# Variants of a nanobody against a staphylococcal methyltransferase

The target was an S-adenosylmethionine-dependent methyltransferase from Staphylococcus.

Target sequence: MEESVFQHIAHRYDNDPQIHLTGKIAGEMEARMSIPHRLLDYGCGTGLVGLRFADEADHIIFADAENEMLKIVQQKIKDLDLKHAETLHLNVVEDTLPTIQVDTIIMSLVMLHVPDTQTLLKQLFKLLEPGGQILIADFNHNENVSHPLIHSGFTQEEVKAQLEEAGFTDPAIHTFYQGEKIFMNQDASLFLAKANKS

Starting nanobody (VHH), numbered sequentially along the chain: EVQLVESGGGVVQPGGSLRLSCAASGFIFSLFILYWYRQAAGIERELIAAINGQGRTYYVDSVKGRFTISRDNSENTMYLQMNSLRAEDTGLYYCATVHEFLIAFLELYWGQGTLVTVSS

All structures and outcomes were computed, and none was measured by experiment.

## 1. Q54->N, L102->Y, I103->T and A104->L

In the binder's CDR2, Q54 hydrogen-bonded to target E66. In CDR3, L102 lay against target Y13 and Q18, and I103 against target H147, I150 and M184. Binder A104 touched target F183 and shared a backbone hydrogen bond with target M184.

The predicted outcome of the four edits, compared with the start, was a large loss. The candidate could not be placed reliably on the target, so no contacts were available to explain it. The start remained the working design.

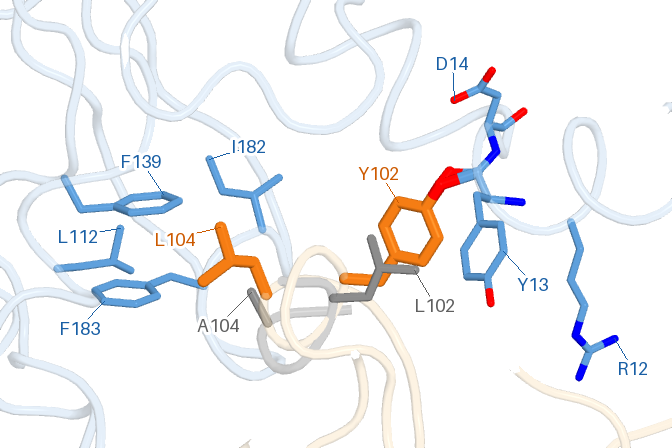
The A104->L and L102->Y edits near target Y13, F139 and F183, with old side chains in gray, new ones in orange and target residues in blue. The close-ups each come from a single predicted structure, whose polar contacts are dashed; the discussion ignores those that don't recur across predictions.

## 2. Q54->E and L102->Y

This candidate again changed binder Q54, the partner of target E66, and binder L102, which rested on target Y13 and Q18.

In the modelled complex, the pair reduced affinity and was set aside. Binder Y102 still touched target Q18 and hydrogen-bonded to the backbone of target Y13, but E54 brought a negative charge close to target E66 and E94. Binder I33 also lost contact with target L149. Charge repulsion was a likely cause, although neither edit was tested alone.

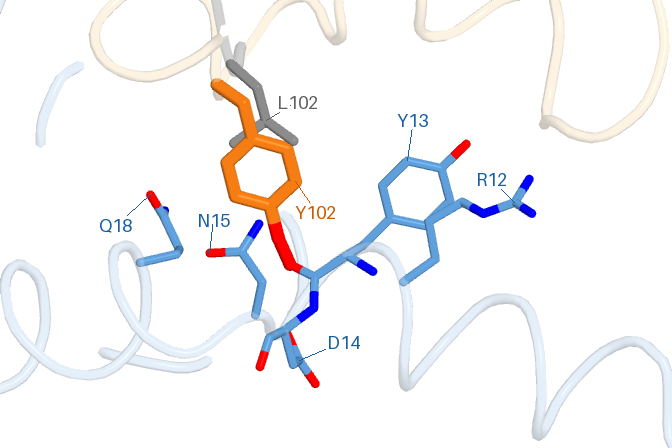
The L102->Y edit beside target R12, Y13 and Q18.

## 3. L106->M

Binder L106, in CDR3, had no consistent contact with the target.

With methionine there, the binder's hold was expected to stay about the same. M106 found no steady partner either, which probably explained the indifference. Elsewhere, binder R56 formed a salt bridge with target E94, and binder A50 and Y58 met target L149, without evident benefit. The working design kept leucine.

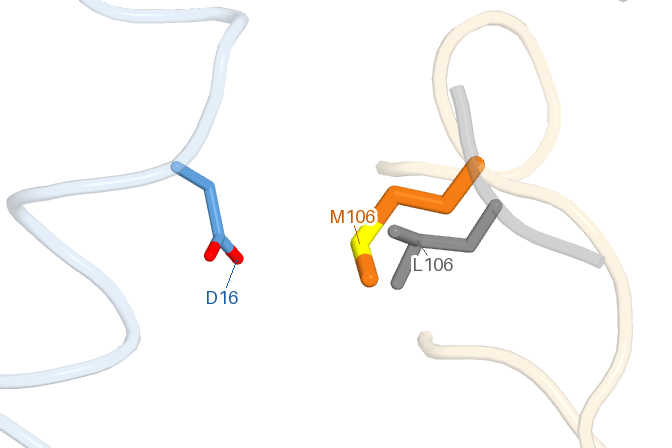
The L106->M edit, shown with target D16.

## 4. F32->Y

This edit added a hydroxyl to binder F32, a CDR1 residue that made no lasting target contact.

Predicted binding moved in neither direction, and the edit was not kept. Y32 also stayed unengaged, so the hydroxyl apparently had little to do. New contacts of binder A104 with target F139 and binder F105 with target L109 brought no clear advantage.

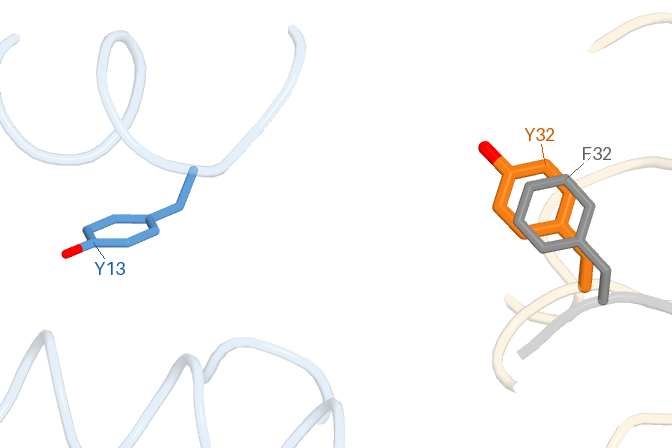
The F32->Y edit, shown with target Y13.

## 5. S30->M

The small, polar S30 of the binder's CDR1 only grazed target E66 and E68.

Against the working design, the computed result was a large loss, and serine stayed. No dependable binding geometry emerged. A long, nonpolar side chain may have fitted poorly beside these carboxylates, but there were no contacts to confirm that inference.

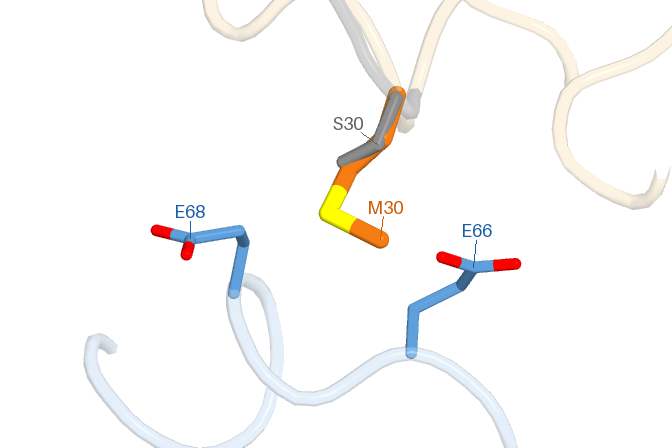
The S30->M edit beside target E66 and E68.

## 6. F101->Y

The ring of binder F101, in CDR3, sat against target M69 and H113.

The edit was predicted to enhance affinity, and the candidate became the working design. Y101 kept target M69, exchanged H113 for target G45 and D64, and hydrogen-bonded to D64. Binder H99, A104 and F105 gained contacts with target M69, F139 and L109, respectively. Tyrosine probably suited the site because it preserved aromatic packing while offering a hydroxyl to polar neighbors.

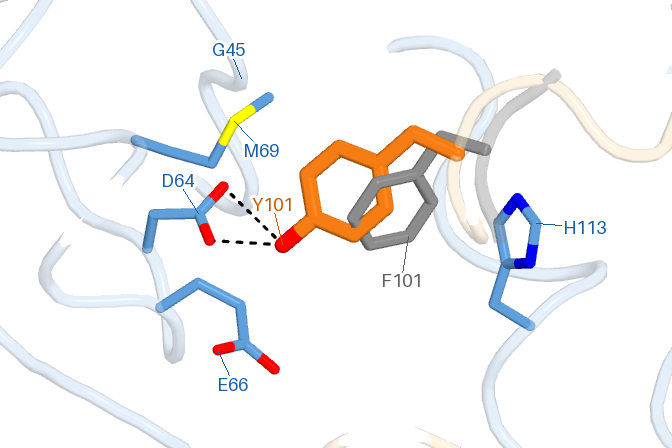
The F101->Y edit among target G45, D64, M69 and H113.

## 7. I28->A and Q54->R

In the new working design, I28 of CDR1 leaned on target F6 and E68, while binder Q54 still hydrogen-bonded to target E66.

With both edits present, the binder's hold was predicted to loosen, so neither was kept. R54 formed a salt bridge with target E66, and A28 touched target I9 in place of its former partners. Binder Y101 gained target Y13, while binder H99 lost target M69. Removing isoleucine's hydrophobic bulk plausibly cost more than the salt bridge returned.

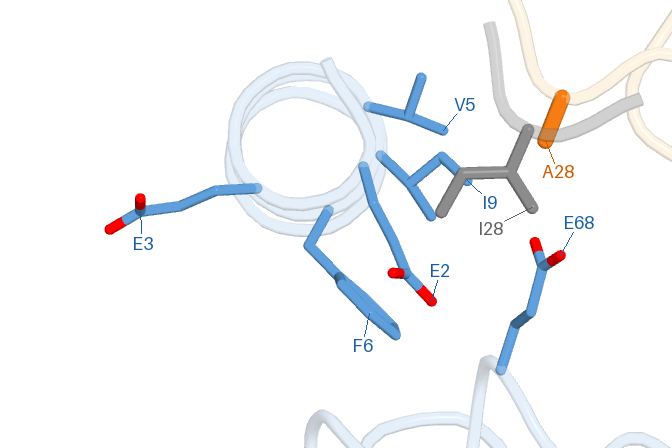
The I28->A edit near target F6, I9 and E68.

## 8. Y35->M and Q54->L

Binder Y35, in CDR1, both pressed against target H147 and hydrogen-bonded to it. Binder Q54 supplied the hydrogen bond to target E66.

The predicted direction for binding was downward, and the working design stood. M35 scarcely reached target H147, and L54 had no stable partner. Surrounding contacts rearranged, with binder H99 bonding to target E66 and binder I103 leaving target I150. Neither new side chain could replace the hydrogen bond it removed, so either edit could have contributed.

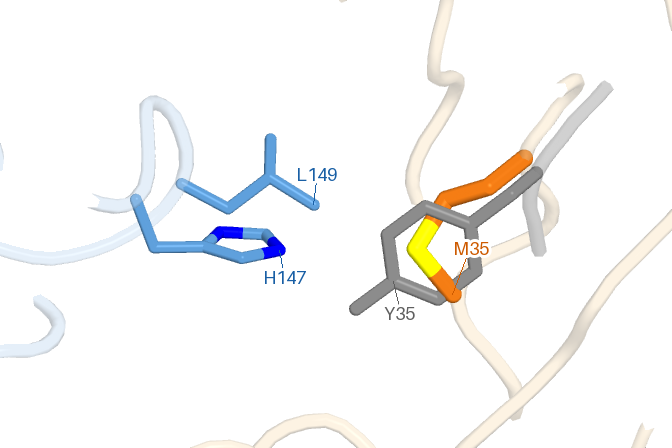
The Y35->M edit beside target H147 and L149.

## 9. I28->A and F32->Y

Both edits fell in the binder's CDR1, where I28 contacted target F6 and E68 and F32 had no regular partner.

Relative to the working design, the predicted outcome was a loss, and the pair was dropped. Y32 hydrogen-bonded to target R12, but A28 merely brushed target Y13, and binder L31 and H99 both lost target M69. Because F32->Y alone had been neutral in the starting design, the shortening of residue 28 was the likelier cause, consistent with candidate 7.

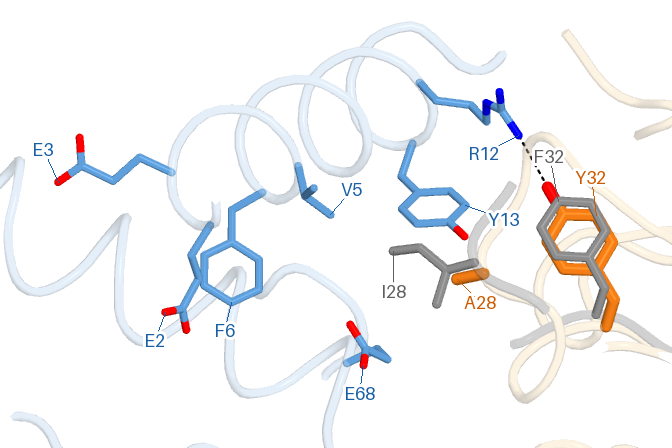
The I28->A and F32->Y edits with target F6, R12, Y13 and E68.

## 10. G26->I, Q54->Y, E100->N and F105->H

Binder G26, in CDR1, lightly touched target V5. Binder Q54 bonded to target E66, and E100 of CDR3 sat near that same negative charge. Binder F105 nestled against target Q18, L21 and L109.

Together the edits sharply reduced modelled affinity and were discarded. The binder shifted on the target, leaving I26 and H105 without steady contacts, Y54 against target A65, and N100 just within reach of target H113. Losing the hydrophobic phenyl ring may have mattered, but the shift and the simultaneous edits obscured the cause.

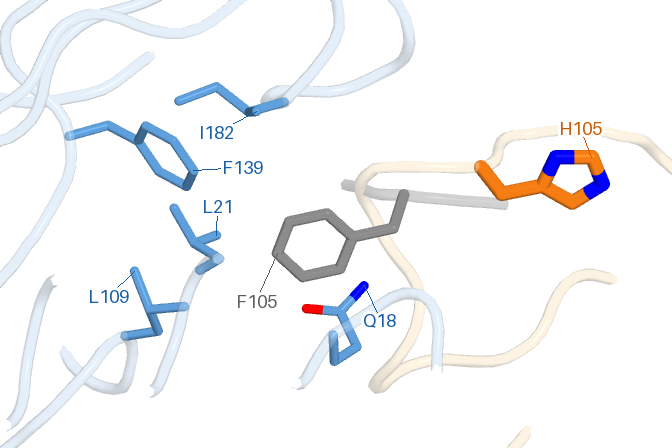
The F105->H edit near target Q18, L21 and L109.

## 11. F32->Y, G53->T, Q54->R and A104->I

Binder F32 and the CDR2 residue G53 had no stable partners, and Q54 bonded to target E66. Binder A104 touched target F139 and F183 and paired with the backbone of target M184.

With these edits in place, the binder's expected grip was about the same, and none was carried forward. R54 made a salt bridge with target E66, and I104 preserved alanine's contacts. Y32 and T53 only skimmed target R12 and E66, respectively. Binder I33 and R56 lost target L149, and binder F105 traded target L21 for P17, so gains and losses may have cancelled.

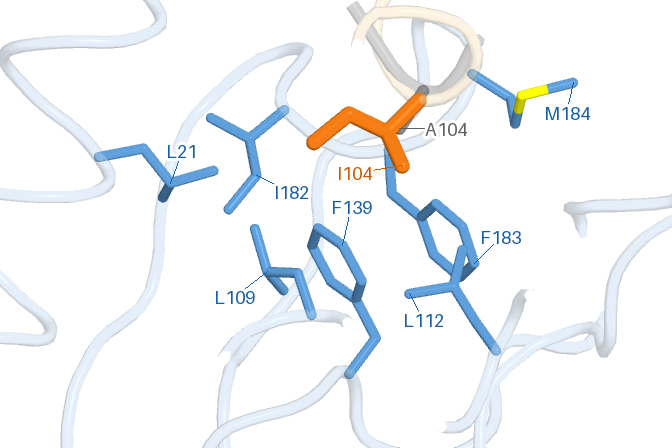
The A104->I edit among target L112, F139, F183 and M184.

## 12. I28->L, G53->S, Q54->R and E100->Q

Binder I28 lay against target F6 and E68, and G53 was unengaged. Binder Q54 hydrogen-bonded to target E66, while binder E100 placed a like charge near it.

The computed outcome against the working design was a loss, and the candidate was set aside. Its polar contacts nevertheless looked favorable: S53 and Q100 hydrogen-bonded to target E66, Q100 made a backbone hydrogen bond to target H113, and R54 paired with target E94. L28, however, touched target I9 instead of F6 and E68. Isoleucine's particular shape may therefore have mattered, although this candidate did not isolate it.

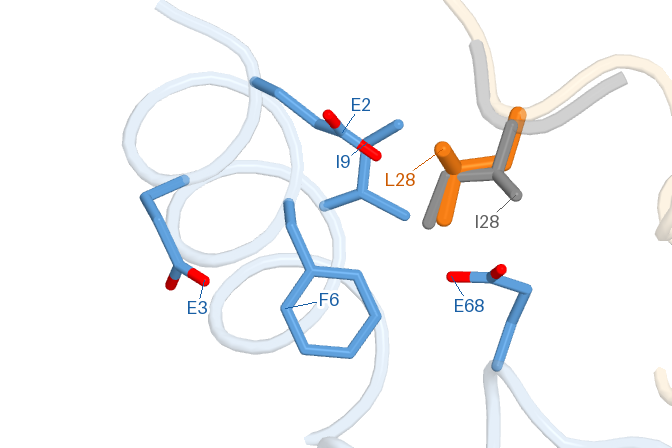
The I28->L edit near target F6, I9 and E68.

## 13. F27->V, I33->T, Y35->P and F105->L

In the binder's CDR1, F27 grazed target V5, I33 touched target L149, and Y35 hydrogen-bonded to target H147. In CDR3, F105 contacted target Q18, L21 and L109.

This combination was predicted to reduce affinity greatly and was not adopted. V27 and P35 made no lasting contacts, T33 met target H147, and L105 lay against target P17 and Q18. Binder I103 also lost target H147. Likely contributors were the missing tyrosine hydrogen bond, backbone strain from proline, and the retreat of residue 105 from the target leucines.

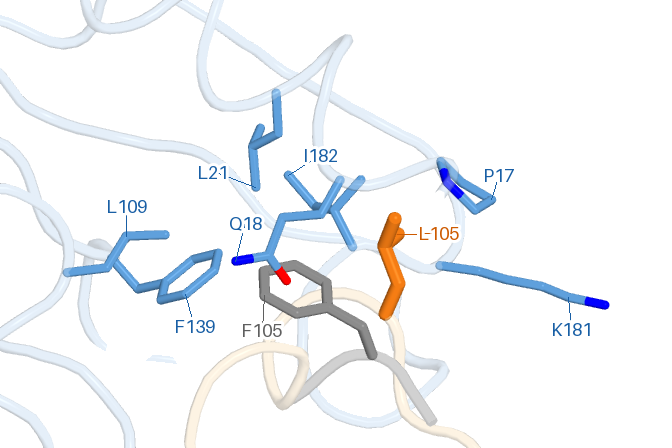
The F105->L edit with target P17, Q18, L21 and L109.

## 14. I103->V and L106->M

In the binder's CDR3, I103 rested on target H147, I150 and M184, whereas L106 had no steady partner.

With both edits present, the binder's hold was predicted to tighten, and this became the working design. V103 retained target H147 and I150 but not M184, and M106 made only glancing contact with target D16. Binder I33 lost target L149, and binder A104 lost target F139. The contacts did not explain the gain. The earlier neutrality of L106->M hinted at a role for valine, but that test had used a different background.

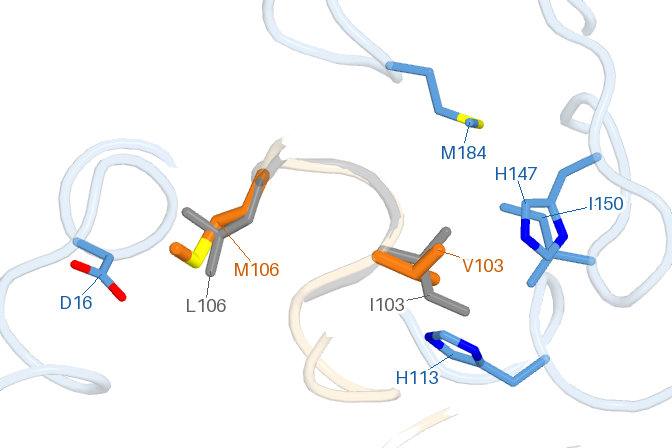
The I103->V and L106->M edits with target D16, H147, I150 and M184.

## 15. G53->T, Q54->R, H99->P and A104->I

Binder G53 was still unengaged, and Q54 now only brushed target A65 and E66. In CDR3, H99 touched target M69, while A104 touched target F183 and bonded to the backbone of target M184.

Predicted binding moved upward, and all four edits were kept. T53 hydrogen-bonded to target E66, and R54 formed salt bridges with target E66 and E94. I104 kept the backbone bond and reached target L112, F139 and F183. P99 had no stable contact, and binder Y101 moved from target G45 and D64 to Q18 and T46, giving up its hydrogen bond.

Charge pairing and fuller hydrophobic packing probably helped. Yet three of these edits had appeared in the neutral candidate 11, so any benefit seemed to depend on context, perhaps a CDR3 reshaped by proline or by the preceding edits.

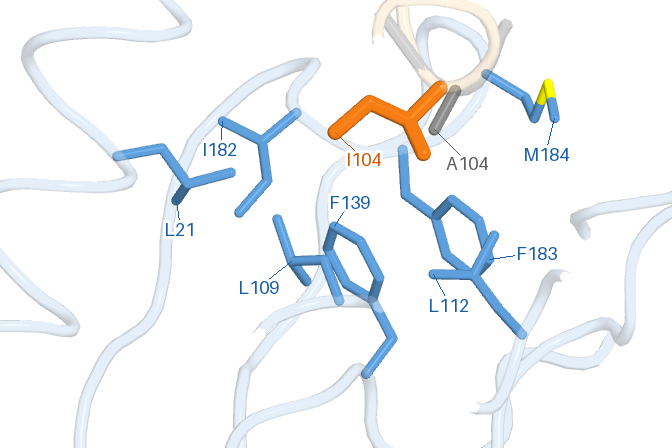
The A104->I edit beside target L112, F139, F183 and M184.

## The resulting design

Candidate 15 was the best overall and was predicted to bind far better than the start. It carried G53->T, Q54->R, H99->P, F101->Y, I103->V, A104->I and L106->M, and its interface was modelled with confidence.

Final sequence: EVQLVESGGGVVQPGGSLRLSCAASGFIFSLFILYWYRQAAGIERELIAAINTRGRTYYVDSVKGRFTISRDNSENTMYLQMNSLRAEDTGLYYCATVPEYLVIFMELYWGQGTLVTVSS

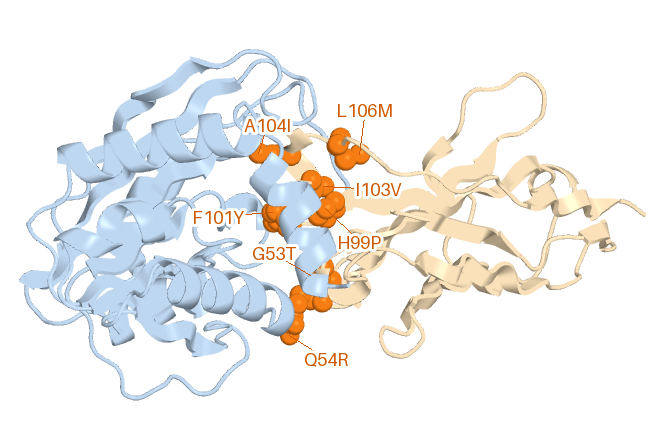
The whole final complex, with the target in pale blue, the binder in pale orange and side chains that differ from the start as orange spheres.

## What the target wanted from a binder

The predictions favored a largely hydrophobic CDR3. Tyrosine at binder position 101, against target M69, was the only gain traced to a single edit. The best design also placed V103 against target I150 and M184, and I104 against target L112, F139 and F183, with its backbone bonded to M184. It retained L102 and F105 beside target Q18.

In CDR2, the favored combination offered a hydrogen-bond donor at 53 and a positive charge at 54 to the acidic patch of target E66 and E94, while binder R56 and Y58 covered target L149. In CDR1, the predictions favored keeping I28 and L31 against target E68, and Y35 bonded to target H147.

They disfavored methionine at binder position 30, as well as combinations that put an acid at 54 or replaced I28, Y35 or F105. New hydrogen bonds and salt bridges did not ensure a predicted gain when established packing was lost alongside them.